The target was a surface antigen domain-containing protein from Paraburkholderia.

Target sequence: MPLKIRTPLRATQFAGLALAGALLNMNAVAGTSNLGFLNNTPLAYMKQPDMDSLNRAIDSALESKADGETAAWNNHGLGNGVAIDADLTPTQTTTQDQRTCRHLAVTLRAKGQSLDLHPQYCRAGKGKWQLLKRK

Starting minibinder: GPYVRLDLTLEIEELGDGRHRVTPAFSADLSPEADAEIRRDFRDAGRTMTESLLAAAAGPRESVERLYARFYWYIVAFLEFYENRLRARQ

The predicted pose of the binder on its target:
């Protein structure tokens, strides 16, 4: 899955300006575009603390789990009234020229719904795991 | 094989007086099998995400960063949906 989220600049370079005092939430954005189908998935219930926690769990799973080994995650204690959980299973690890890539099977669950995703992450050496853009 | 790709980047520049400038950018790379409907859907998603990030720039920069992080997961799901749809047509 080619998602290029280059965050090398967002941590070190920032700028911004004004509109929408309305809190932009994913439900409002998704409901006004062709992204609306995502409102019927567990992603619609995730709040920022849940997203931050899940991203840390993904980093940990990519670092420490063998292919086929599942790490469990949930959002207990993060202030969200909706229980959300996930299973994170790395697969298909390859290493070429000090670049390691892993697929990650993500099963996210909330409110009796589930969503299965299969992002691929790569890192150079011992660097940060980054979502791979497919070539 | 058929593919769909997109890139959403976000640059935030501090202006030195507590204000900041937000520069989102969206691009897509769609294989020839993507028809006009799929291409329109990617343009619409890109417009929605970039406009939302620009609108969020009115508030705290943390709100912009949070929105960008949420779009990350929506993009993962969006790409898998269209990848599957594109392959099912073949």
């Amino acid at each position: 899955m080619p998602l290029k989220i280059r965050t090398p600049l967002r941590a070190t370079q920032f700028a911004g300006l004004a509109l929408a005092g309305a809190l932009l939430n994913m439900n409002a954005v998704a409901g006004t575009s062709n992204l609306g189908f995502l409102n019927n998935t567990p992603l619609a219930y995730m709040k920022q603390p849940d997203m931050d926690s899940l991203n840390r769990a993904i980093d940990s799973a990519l670092e420490s789990k063998a292919d086929g080994e599942t790490a469990a995650w949930n959002n207990h204690g993060l202030g969200n009234g909706v229980a959300i959980d996930a299973d994170l299973t790395p697969t298909q690890t390859t290493t070429q020229d000090q670049r390691t890539c892993r697929h990650l099977a993500v099963t996210l669950r909330a409110k009796g719904q589930s969503l299965d995703l299969h992002p691929q992450y790569c890192r150079a050496g011992k660097g940060k795991w980054q979502l791979l853009k497919r070539k | 094989g058929p593919y769909v790709r997109l890139d959403l980047t976000l640059e935030i520049e501090e202006l030195g007086d507590g204000r900041h400038r937000v520069t989102p950018a969206f691009s897509a790379d769609l294989s020839p099998e993507a028809d006009a409907e799929i291409r329109r859907d990617f343009r619409d998603a890109g417009r929605t995400m970039t406009e939302s990030l620009l609108a969020a720039a009115a508030g705290p920069r943390e709100s912009v960063e949070r929105l960008y992080a949420r779009f990350y997961w929506y993009i993962v799901a969006f790409l898998e949906f269209y990848e599957n749809r594109l392959r099912a047509r073949q």

All structures and binding changes described here were computed by a model, and none was measured.

## Mutant 1: F42A/W73I

The predicted consequence of F42A/W73I was weakened binding. In the binder's second helix, W73 had lain against target L43, M51, L54, I58 and L117 and hydrogen-bonded to N55, whereas F42, in its first helix, had no stable contact. The mutant could not be placed reliably, and the starting design remained the incumbent.

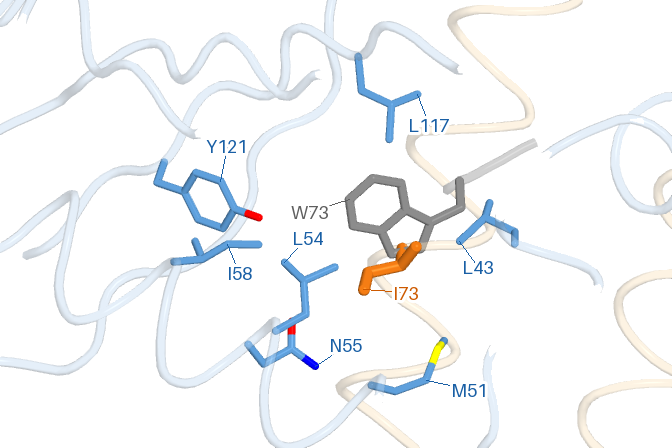
W73I beside target L43, M51, L54 and N55, with the old side chain gray, the new orange and target residues blue. Only one of the repeated predictions is pictured each time, with dashes for its possible hydrogen bonds; only those that persist from model to model count as bonds in the text.

## Mutant 2: R61P/Y82N

R61P/Y82N was annotated as reducing predicted affinity. Binder R61 had rested on target F14, while Y82 only grazed target N34. No dependable complex emerged. Proline may have disturbed the second helix, although the two substitutions were not separated.

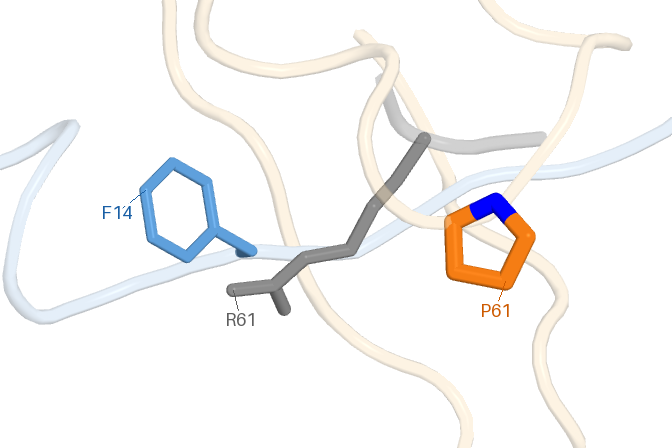
R61P near target F14, with the mutant laid onto the earlier pose.

## Mutant 3: E83L

Introducing E83L brought a decline in modelled binding. Binder E83 had formed a salt bridge with target R134, which leucine cannot make. The mutant's placement was uncertain, suggesting that this charge pair helped anchor the helix.

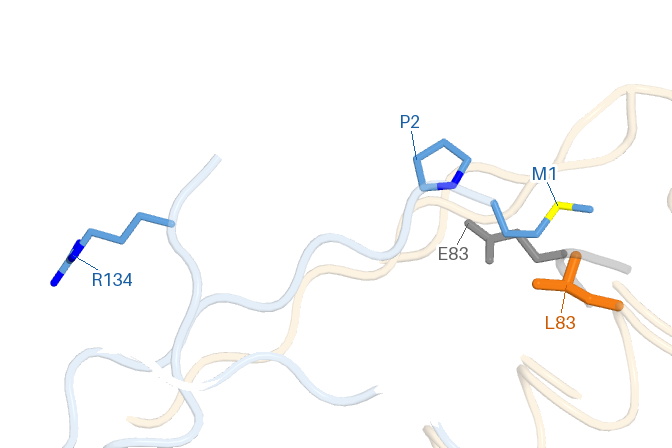
E83L with target M1, P2 and R134.

## Mutant 4: W73I

On its own, W73I weakened predicted binding, again leaving no reliable pose. Isoleucine lacks both the broad ring that covered the hydrophobic patch around target M51 and the NH available to bond with N55. The starting design probably depended on those interactions.

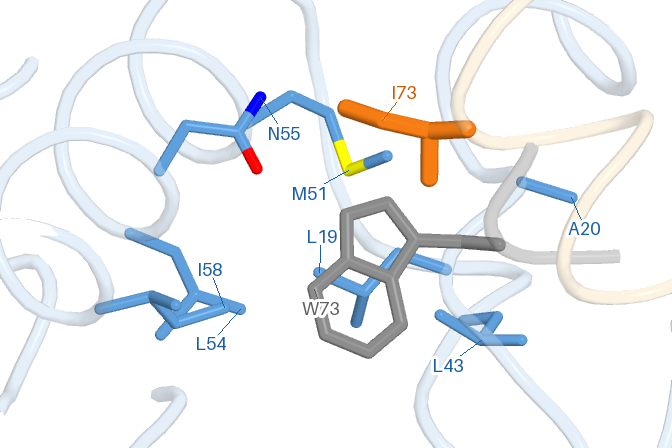
W73I among target L43, M51, L54, N55 and I58.

## Mutant 5: Y72E/W73I

The prediction for Y72E/W73I was strongly affinity-enhancing, and it became the incumbent. Binder Y72 had contacted target L3 and L131 and hydrogen-bonded to Y121; E72 kept L131 and formed a salt bridge with K133. Binder I73 retained only target M51. The pose shifted, so that binder R70 bonded to target Q48 and binder V76 reached target L131, while the first helix lost contacts with target S33 and N34.

Since W73I alone had been unfavorable, Y72E made the difference in this background, plausibly by placing an acid beside the target's basic C-terminal stretch.

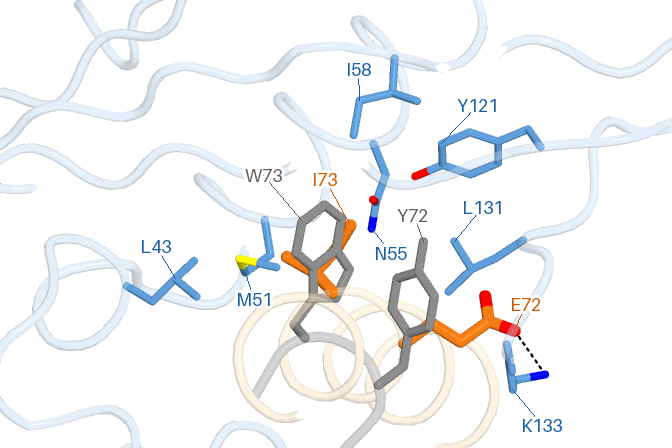
Y72E/W73I with target M51, Y121, L131 and K133.

## Mutant 6: L54S/I73L

With L54S/I73L came a decline in computed binding. Binder position 73 exchanged target M51 for target L54. Binder D41 regained target N34, but binder R66 lost its salt bridge to target D52, and R70 its bond to the target M46 backbone. The binder's own position 54 had no stable contact before or after, so any effect of serine was probably indirect.

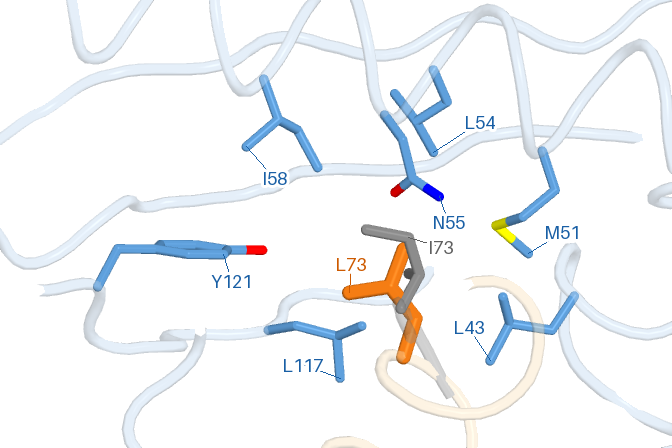
I73L beside target M51, L54 and I58.

## Mutant 7: Y74I

Y74I resulted in greatly weakened predicted binding. The binder's tyrosine had spanned target L35, L38 and L43, whereas isoleucine reached only L38, and binder R70 lost its bond to target Q48. A short, branched side chain apparently could not cover this hydrophobic surface.

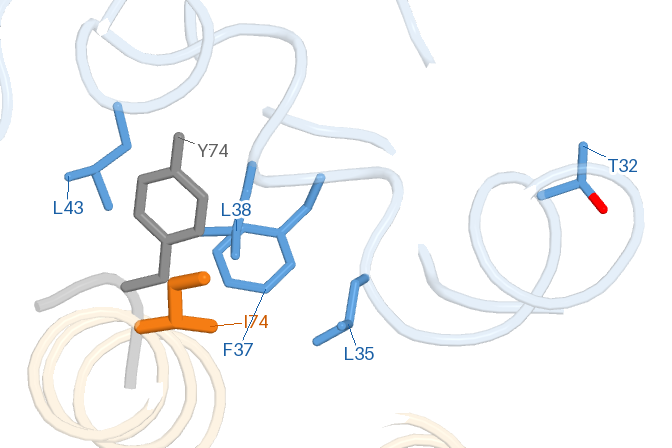
Y74I with target L35, F37, L38 and L43.

## Mutant 8: R5D/I73T

R5D/I73T was classed as sharply reducing modelled affinity, and no trustworthy pose was obtained. Binder R5 had brushed target K135, and I73 had leaned on target M51. Small, polar threonine may suit that hydrophobic patch poorly, but its effect could not be separated from the charge reversal.

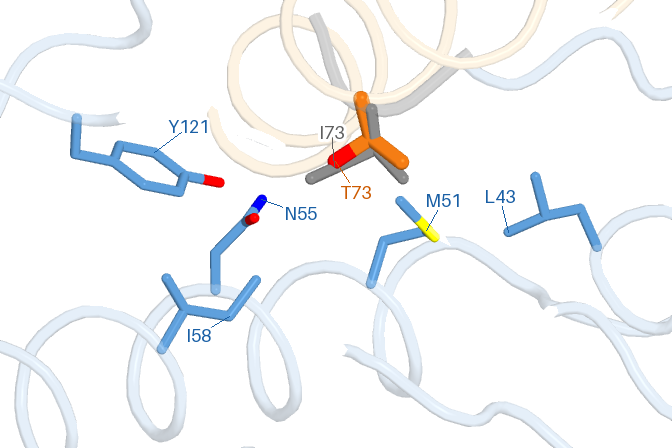
I73T near target L43, M51 and N55, with the mutant laid onto the earlier pose.

## Mutant 9: F42A/A45F

Introducing F42A/A45F gave a large improvement in predicted binding, and both substitutions were carried forward. Neither binder position had held a stable contact in the incumbent. A42 still had none, but F45 now lay against target L35 and F37 in a shifted pose. The new aromatic packing offered a likely explanation, although removing the ring at 42 may also have contributed.

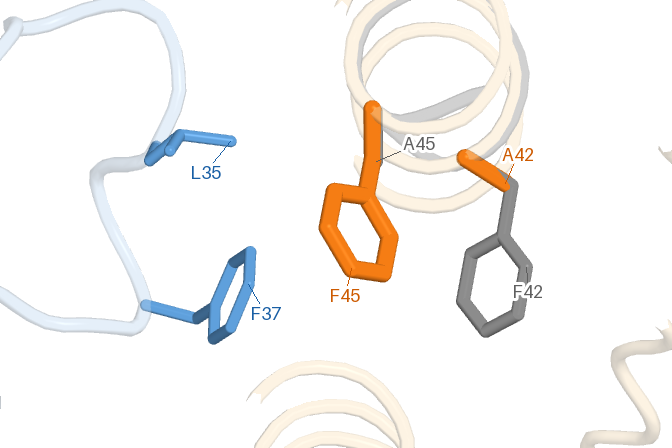
F42A/A45F with target L35 and F37, the old binder laid onto the new pose.

## Mutant 10: Y74F

The computed consequence of Y74F was weaker binding. The binder's ring kept target F37 and L38 but traded L35 for L43. No hydrogen bond to the target had been seen for the hydroxyl, so the contacts did not clearly explain the loss.

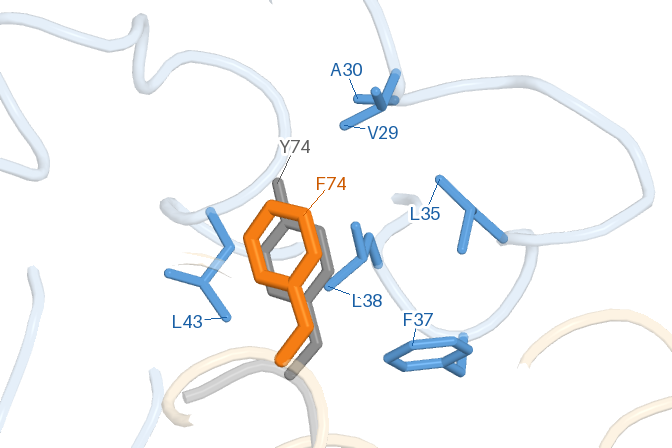
Y74F among target L35, F37, L38 and L43.

## Mutant 11: R70F/Y74T

R70F/Y74T was predicted to be strongly affinity-reducing. Binder F70 still touched target M51 but could not reproduce arginine's hydrogen bonds to Q48 and the M46 backbone. Binder T74 kept only target L38, and binder A77 parted from target F37. Either the polar or the hydrophobic losses could have been responsible.

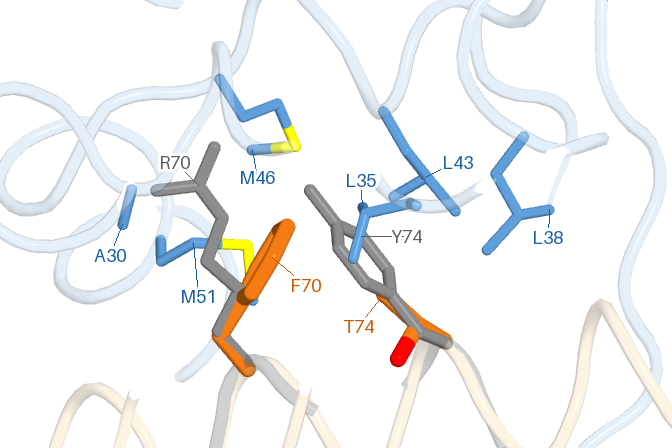
R70F/Y74T with target L35, L38, M46 and M51, the old binder laid onto the new pose.

## Mutant 12: D7G/L8I

D7G/L8I produced essentially no shift in expected binding, and the incumbent stood. On the binder's first strand, glycine gave up glancing contacts with target K133 and K135, while I8 settled more closely against K133. Elsewhere, contacts gained with target K47 and M51 may have offset those lost with F37.

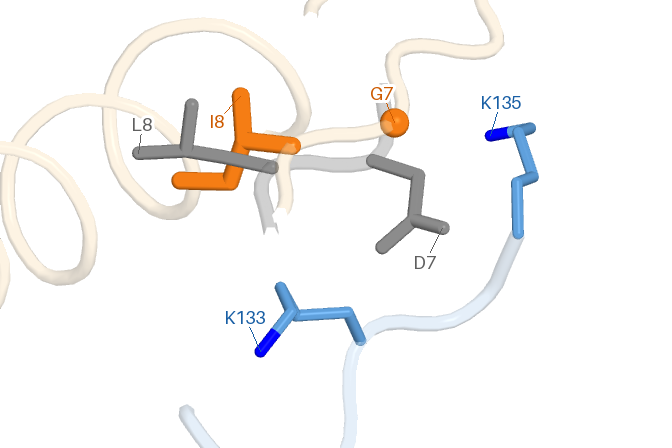
D7G/L8I beside target K133 and K135.

## Mutant 13: A69N/R70W

A69N/R70W greatly weakened modelled binding. Binder position 69 only skimmed target N55 in either form. W70 lay along target M46, K47, Q48 and M51 without arginine's hydrogen bonds, and binder R66 lost its backbone hydrogen bond with Q48. Broader packing seemed a poor replacement for these polar links, though A69N may have shared the blame.

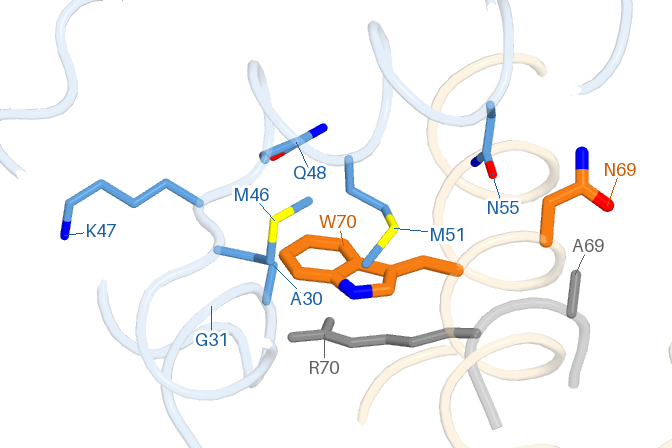
A69N/R70W with target M46, K47, Q48, M51 and N55.

## Mutant 14: L79E

L79E was annotated as enhancing predicted affinity and became the incumbent. Binder L79 had lacked a stable partner, whereas glutamate formed a salt bridge with target R134. As the pose adjusted, binder Y74 gained target L43 and binder E72 lost its bridge to target K133. Another acid facing this basic stretch appeared to be worth the exchange.

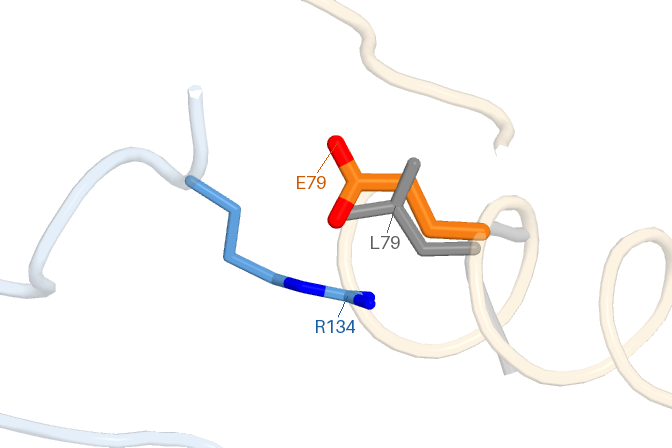
L79E and target R134, with the old binder laid onto the new pose.

## Mutant 15: E72T

Introducing E72T led to a decline in computed binding. The binder's glutamate had rested against target L131, which threonine scarcely reached. Reduced packing, less negative charge near target K133 and threonine's lower helix propensity were all plausible causes.

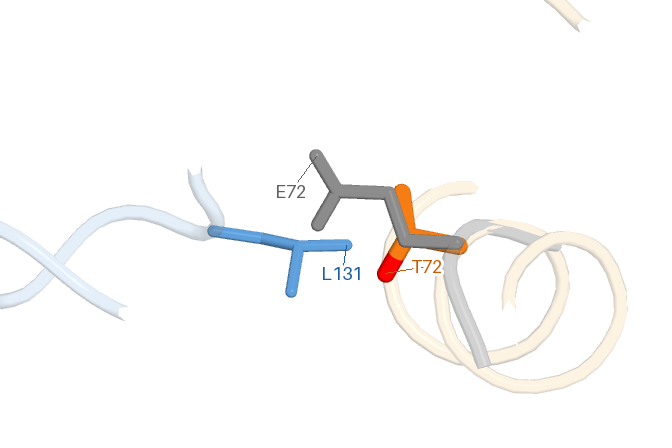
E72T beside target L131.

## Mutant 16: I73F

The predicted consequence of I73F was preserved binding, so the incumbent was retained. The binder's new ring added target L43, L54, I58 and L117 to the existing M51 contact, but the pose moved and binder E72 left target L131. That loss may have offset the gain; the contacts alone did not settle why fuller packing brought no benefit.

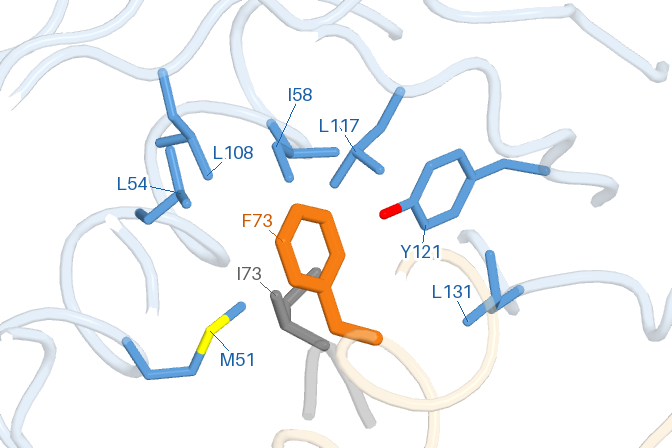
I73F among target M51, L54, I58 and L117.

## The preferred design

The best design was mutant 14, which carried F42A/A45F/Y72E/W73I/L79E and was predicted to bind far better than the start.

Final sequence: GPYVRLDLTLEIEELGDGRHRVTPAFSADLSPEADAEIRRDARDFGRTMTESLLAAAAGPRESVERLYARFEIYIVAFEEFYENRLRARQ

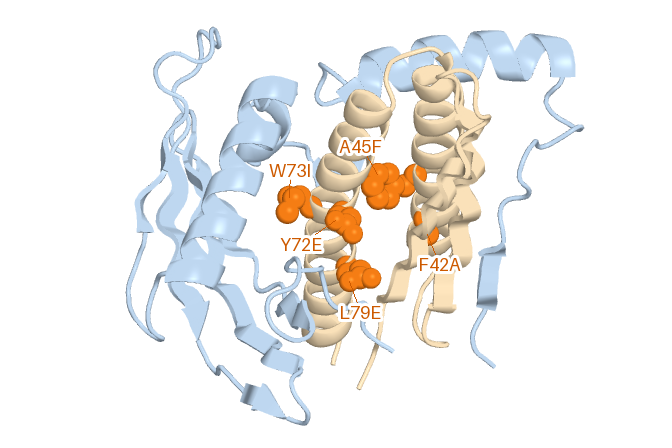
The final complex, with the target pale blue, the binder pale orange and side chains that differ from the start as orange spheres.

The predictions favored a binder whose second helix carried most of the interface. Acids suited the target's basic C-terminus, with binder E79 and E83 pairing with target R134 and binder E72 lying on L131. Aromatic rings suited the hydrophobic surface of target L35, F37, L38 and L43: phenylalanine at binder position 45, tested together with A42, and specifically tyrosine at 74. Binder R70 supplied hydrogen bonds to target M46 and Q48. Binder V76 and E80, which met target L117 and its neighbors, were never varied.

Once E72 was present, binder position 73 accepted isoleucine or phenylalanine against target M51. The predictions disfavored replacing Y74 or removing the acids at 72 and 83. On the less direct evidence of paired substitutions, they also argued against aromatic residues at 70, leucine or threonine at 73, and proline at 61.